The target is the molybdopterin synthase sulfur carrier subunit from unclassified Euryarchaeota.

Target sequence: MRVTVRLMGPYKRAAGIDGDVALDVREPTLGGVLEALAERFPEAGRKLRRSRGKIDPAVWVVLNDAVLRGATPAHAVKDGDRIAFVPIVGGGLR

Starting nanobody, numbered sequentially along the chain: QVQLQESGGGLVQAGGSLRLSCAASGNTFGLNDVGWYRQAPGKEREFVAAILKDFPPIYADSVKGRFTISRDNAKNTVYLQMNSLKPEDTAVYYCASNFGDYWGQGTQVTVSS

Predicted starting complex, target first:
């Protein structure tokens, strides 16, 4: 199945891309999306994950028209879904 | 290089309204993804709201239903309409392009009880 992902802020910079990316996803879940991201963009995938596949709590997932707080890797996705990973912590300001 | 300037802050009584502006200048991409953050004295900076290209706007739970984010692309400006203000909304409000690539200087909002 195929989804579109937007990486933002530090995740966009780690991937070295500008704009959205289409991914072929085997497992129809957020975990499958993160796996596909990590395969294509290893650095961005590492930054989006915490311990063993959990999504970084400093990130909100927007799936189509819905904000998912506390999203888990088991959350279902469908072919043609659009996903944004939104950092909710302001970048490196001291 | 992008420069951001917030404006519209001030002193307002509880229940009142303010509209903040975040104006971009310099070499911008039209403010595609812009976030508002706020920081009260002695507290960590917290997320308030964001306007995203091709996604719905998002809001922190504490402001949802009271604040509305919007943009005027002709003016390269993002707005934060703040209604039903509470004393706990008192903070310095910052806008940030692309979630922290560039930050404004901040504008003070003070809500008196």
């Amino acid at each position: 199945m195929r989804v579109t992902v937007r990486l933002m802020g530090p995740y966009k910079r780690a991937a070295g891309i500008d704009g959205d990316v289409a991914l072929d996803v085997r497992e129809p879940t957020l975990g499958g999306v993160l796996e596909a991201l990590a395969e294509r963009f290893p650095e961005a995938g590492r930054k989006l994950r915490r311990s063993r596949g959990k999504i970084d709590p400093a990130v909100w997932v927007v799936l189509n028209d819905a904000v998912l707080r506390g999203a888990t890797p088991a959350h279902a996705v469908k072919d043609g879904d659009r996903i944004a990973f939104v950092p909710i912590v302001g970048g490196g300001l001291r | 290089q992008v420069q951001l300037q917030e404006s519209g802050g001030g002193l307002v009584q509880a229940g009142g309204s303010l509209r903040l502006s975040c104006a971009a200048s310099g070499n911008t991409f039209g403010l595609n993804d812009v976030g508002w953050y706020r920081q009260a004295p002695g507290k960590e900076r917290e997320f308030v709201a964001a306007i995203l290209k091709d996604f719905p706007p998002i809001y922190a739970d504490s402001v949802k239903g009271r604040f509305t984010i919007s943009r005027d692309n002709a003016k390269n400006t993002v707005y934060l309409q703040m209604n039903s203000l509470k004393p706990e909304d008192t903070a310095v409000y910052y806008c940030a392009s692309n979630f922290g690539d560039y930050w404004g200087q901040g504008t003070q909002v003070t809500v008196s009880s």

All structures and mutation effects here are computed predictions, not measurements.

Trial 1 combines L52K and I58F in the binder's CDR2, and on a quick pass the pair seems to hurt predicted binding. K52 keeps leucine's contact with target M8, reaches V86 and hydrogen-bonds to the P87 backbone. F58 extends isoleucine's contacts with target V67 and V86 to W60, V62 and I88. However, the binder shifts, and its D33, K53 and D54 lose polar links to target R6 and R82. Those losses may outweigh the gains, though neither mutation can be singled out. The starting design remains the running best.

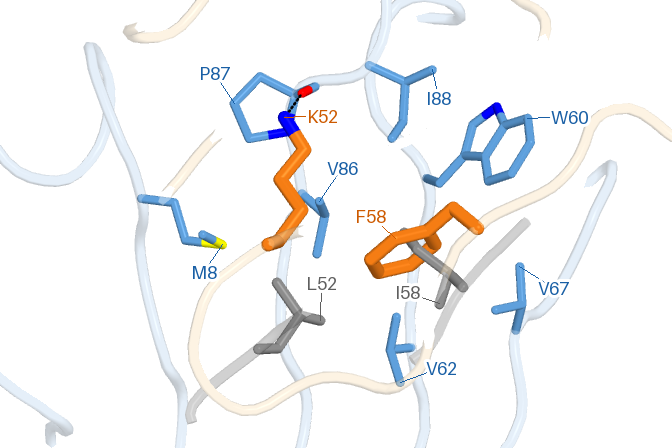
L52K and I58F near target M8, W60, V86 and P87, with old side chains gray, new ones orange and target residues blue. These views use one predicted model apiece and draw its polar contacts as dashes; only those that persist from model to model count as bonds in the text.

In trial 2, after I58L and N98E, the binder is expected to gain affinity over the running best. L58 keeps the hydrophobic contacts with target V67 and V86 and adds W60. In CDR3, N98 only grazes target G9 and K12, whereas E98 forms a salt bridge with K12. Binder R45 also gains a backbone hydrogen bond to target G91, while binder D33 loses its salt bridge to R6. Either mutation could account for the gain, and both are carried forward.

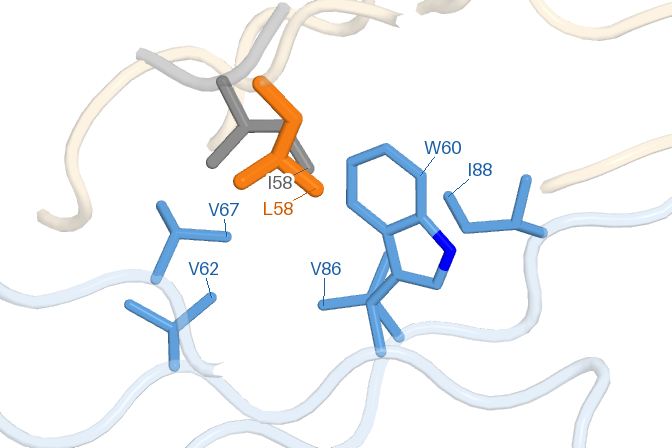
I58L beside target W60, V62, V67, V86 and I88.

Trial 3 tests the F55N and D101V variant, whose predicted affinity falls sharply relative to the running best. In CDR2, the F55 ring lies across target strand residues R6, V62, R82, I83 and A84. Asparagine trades that broad coverage for a hydrogen bond to R6 and a contact with M8. In CDR3, V101 gives up aspartate's salt bridge to target R13 and finds no lasting partner. The binder shifts as well, and both mutations are dropped.

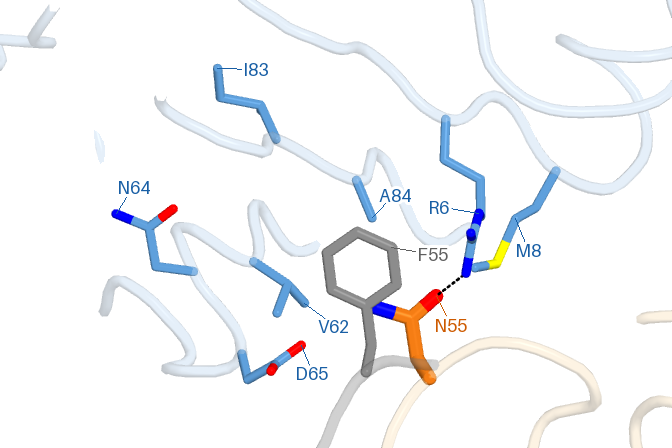
F55N among target R6, M8, V62, I83 and A84.

Trial 4 makes L58F alone, which leaves the nanobody a much weaker binder in the prediction. The ring keeps leucine's contacts with target W60, V67 and V86 and adds V62. Nearby, though, binder F55 loses target I83 and binder P56 loses V62. The extra bulk probably crowds its CDR2 neighbors, so L58 stays.

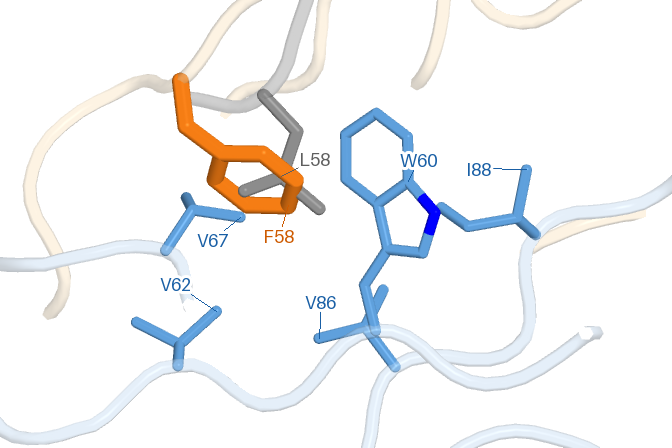
L58F beside target W60, V62, V67 and V86.

Trial 5 pairs D33E in CDR1 with K53Q in CDR2, and together they do not appreciably alter modelled binding. D33 only brushes target M8 at this stage, and E33 has no consistent contact. Q53 keeps the hydrogen bond to target R6, which comes from the binder's backbone and so needs no lysine. The running best is unchanged.

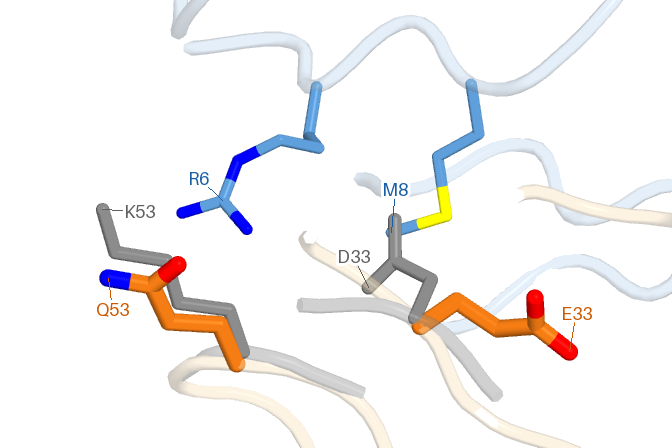
D33E and K53Q with target R6 and M8.

In trial 6, following F55N alone, the complex is predicted to be far less stable. Asparagine merely skims target R6, M8 and A84, leaving the patch under the ring largely uncovered. Binder K53 and D54 lose their bonds to target R6 and R82, although binder D33 regains its salt bridge with R6. The ring appears to anchor the surrounding loop, and its removal could be enough to explain trial 3. F55 stays.

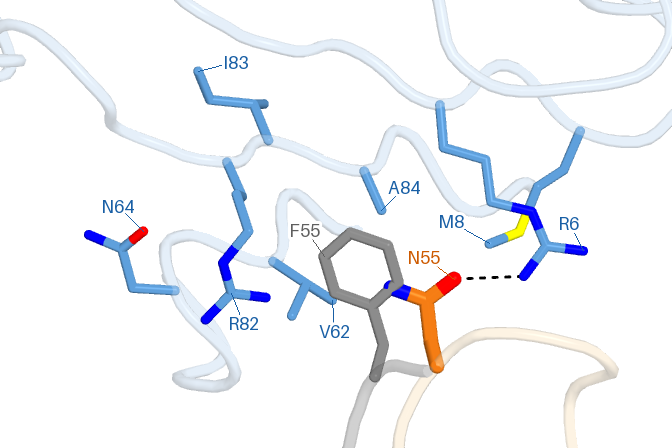
F55N near target R6, V62, R82, I83 and A84.

Trial 7 is E98D, which at first pass seems neutral for predicted binding. The shorter aspartate still forms the salt bridge to K12 on the target's helix, so the exact reach of this side chain appears to matter little. The running best keeps E98.

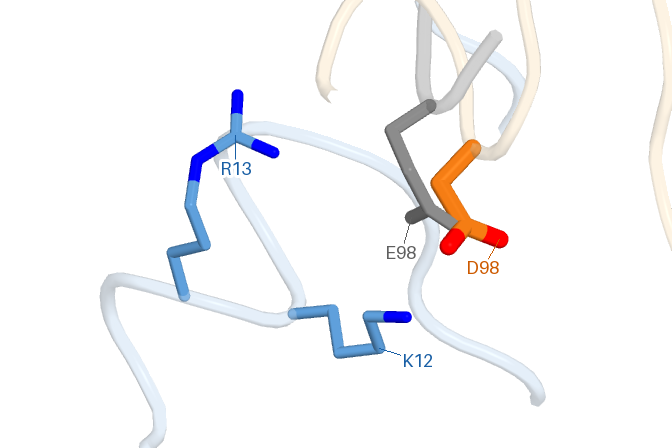
E98D next to target K12 and R13.

In trial 8, after F99L in CDR3, the binder is expected to show higher affinity than the running best. Leucine touches the same target residues as phenylalanine: M8, V86 and P87. Around it, binder Y37 gains a hydrogen bond to the target's P87 backbone, and binder D33 takes over from D54 in the salt bridge with target R6, while a little CDR2 packing is lost. The smaller side chain may let the binder settle more comfortably against this nonpolar patch. F99L joins the running best.

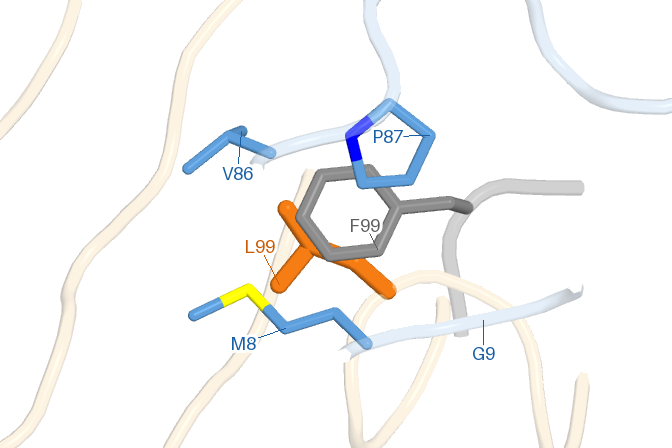
F99L beside target M8, G9, V86 and P87.

Trial 9 tests the L52N and G100I variant, and its predicted affinity drops steeply. In the running best, L52 rests against target M8 and the G100 backbone hydrogen-bonds to target R13. The variant yields no reliable bound arrangement, so its contacts cannot be read. Putting a polar group against methionine could be costly, as could forcing a branched side chain into a glycine's place, but the two effects cannot be separated. Neither mutation is kept.

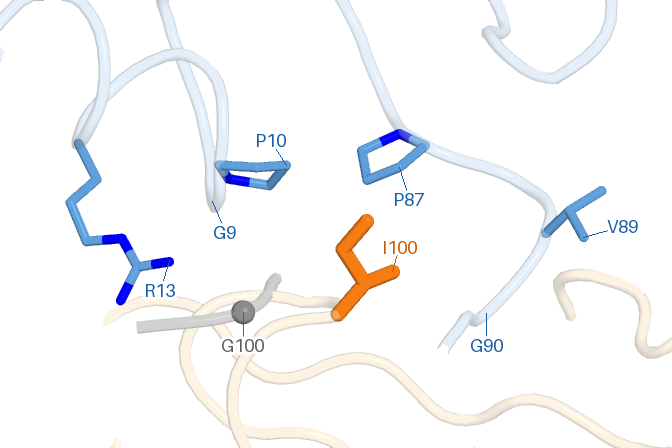
G100I near target G9, P10, R13 and P87.

Trial 10 makes K53Q alone, leaving the nanobody an about equally good binder by prediction. As in trial 5, the backbone hydrogen bond to target R6 survives, and the lysine's charge seems dispensable. K53 remains in the running best.

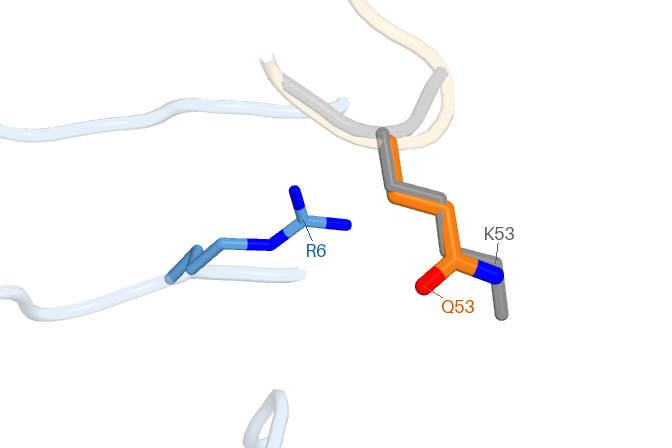
K53Q beside target R6.

Trial 11 introduces Y59M in CDR2, which does not noticeably change computed binding. Tyrosine and methionine both make only glancing contact with target W60 and R69, so the position probably contributes little. The mutation is not carried forward.

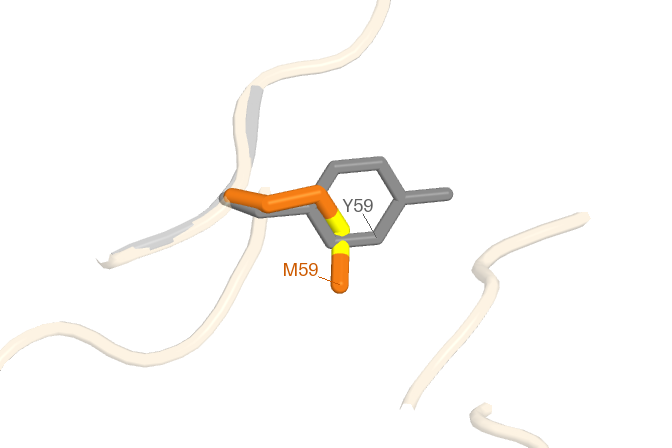
Y59M, with no target residue close enough to be drawn.

In trial 12, following K53V and L58F, the modelled complex is much less stable. V53 preserves the backbone bond to target R6, and F58 adds target W60 and V67 to leucine's V62 and V86. Farther away, binder framework residues Y37 and R45 lose their hold on target G90 and touch L93 instead. Given trial 4, the phenylalanine is the likelier cause, though K53V is not tested alone. Both are dropped.

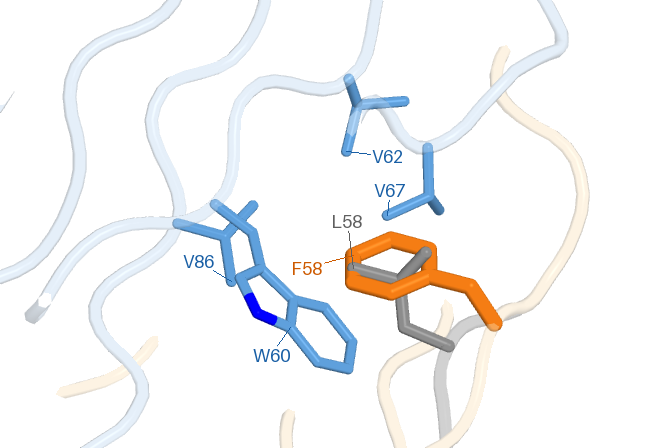
L58F against target W60, V62, V67 and V86.

Trial 13 is L52P, and a quick look suggests that it badly hurts predicted binding. Proline still touches target M8, as leucine does, but binder D33 leaves target R6 for K12, and binder R45 loses its backbone bond to target G90. Proline restricts the backbone and lacks an amide hydrogen, so it may distort the start of CDR2. L52 stays.

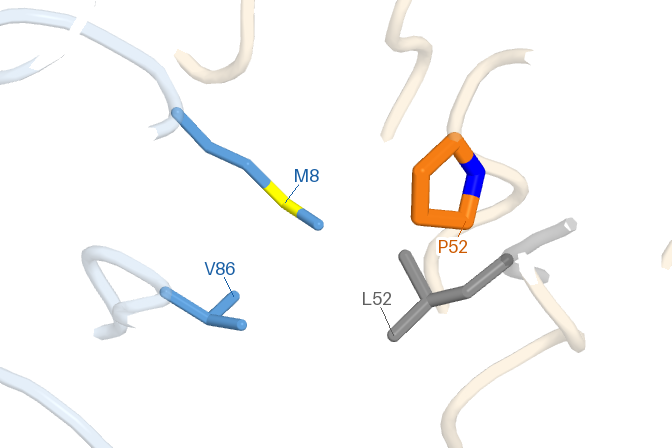
L52P near target M8 and V86.

In trial 14, after F55V, the binder is expected to show a large loss in affinity. Of the target patch that phenylalanine covers, valine reaches only V62, and binder D54 loses its backbone bond to target R82. Taken with F55N, this suggests that the site needs a large, flat side chain and that hydrophobicity alone is not enough. The mutation is discarded.

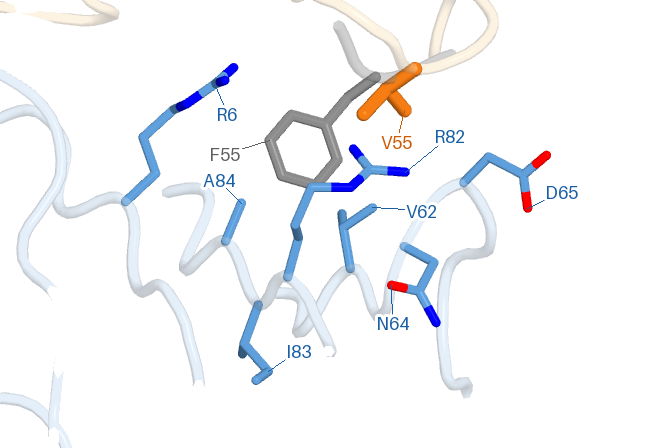
F55V among target R6, V62, R82, I83 and A84.

Trial 15 tests the D101I variant, for which predicted affinity rises relative to the running best. Aspartate forms salt bridges with target K12 and R13, whereas isoleucine nestles against G9, K12 and R13. Lysine and arginine have long hydrocarbon stems, and covering these may be worth more than pairing with their charges in competition with water. D101I is carried forward.

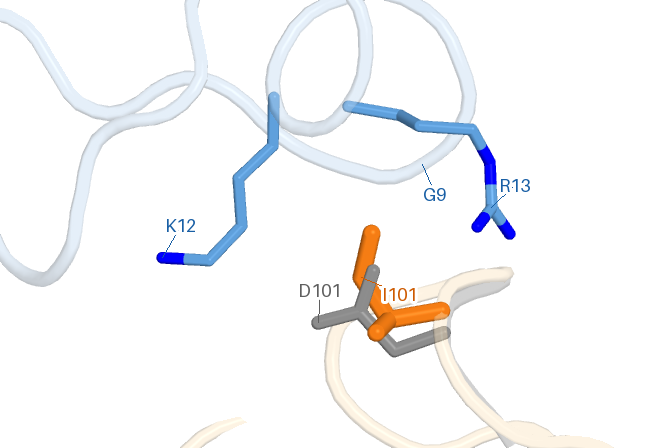
D101I beside target G9, K12 and R13.

Trial 16 makes I101E, which leaves a weaker binder in the model. Glutamate restores a salt bridge to target K12 but gives up isoleucine's packing against G9, K12 and R13. Both acids now trail isoleucine, supporting the idea that this spot rewards nonpolar cover. I101 stays.

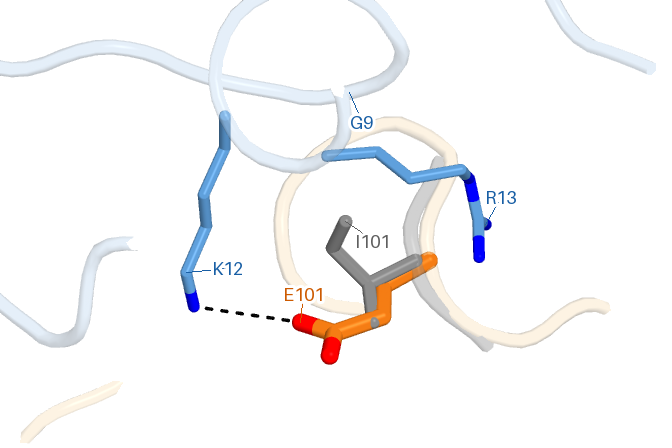
I101E next to target G9, K12 and R13.

Trial 17 combines E98L and G100S, which together reduce predicted binding. L98 keeps the backbone bond to target G9 but exchanges the K12 salt bridge for contact with M8. S100 loses glycine's backbone bond to target R13 and only brushes K12. Between them, binder L99 leaves target V86 and P87 for R6 and K12. CDR3 appears to rearrange, perhaps because it relies on glycine's flexibility, but neither mutation is isolated and neither is kept.

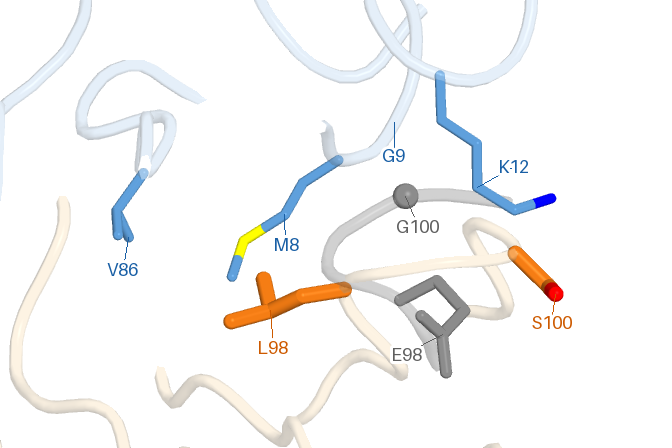
E98L and G100S near target M8, G9, K12 and V86.

In trial 18, following E98F, the complex is predicted to be about equally stable. Phenylalanine cannot form the salt bridge, yet it keeps glutamate's backbone bond to target G9 and its packing against K12. Negative charge therefore seems optional here when those contacts hold. The running best keeps E98.

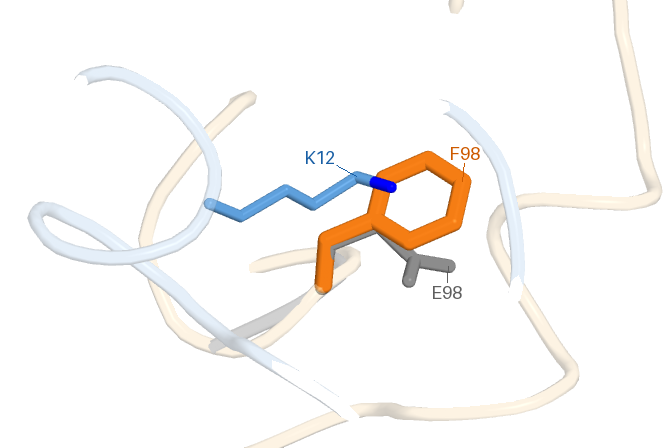
E98F beside target K12.

The best design overall carries I58L, N98E, F99L and D101I. It has a confidently modelled interface and is predicted to bind far better than the start.

Final sequence: QVQLQESGGGLVQAGGSLRLSCAASGNTFGLNDVGWYRQAPGKEREFVAAILKDFPPLYADSVKGRFTISRDNAKNTVYLQMNSLKPEDTAVYYCASELGIYWGQGTQVTVSS

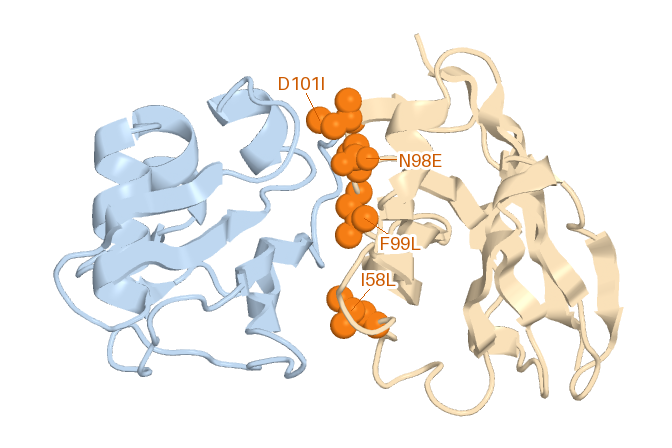
The final complex, with the target pale blue, the binder pale orange and the side chains that differ from the start as orange spheres.

For this target, the predictions favor a large aromatic at binder position 55, spanning target R6, V62, R82, I83 and A84, with medium-sized aliphatic side chains at the other main packing sites. These are leucine at 52 against target M8, leucine at 58 against W60, V62 and V86, leucine at 99 against M8, V86 and P87, and isoleucine at 101 over G9, K12 and R13. Glycine at 100, whose backbone bonds to target R13, looks worth keeping, although it is only ever changed alongside another residue. Binder Y37 and F47 hold target P87 and I88, and binder D33 and D61 pair with target R6 and R69, but none of these is tested alone.

There is more freedom at binder position 53, which bonds through its backbone, at the peripheral 59, and at 98, where glutamate, aspartate and phenylalanine fare alike. The predictions argue against small side chains at 55, phenylalanine at 58, proline and possibly polar residues at 52, and an acid at 101, even though the target surface facing it is positively charged.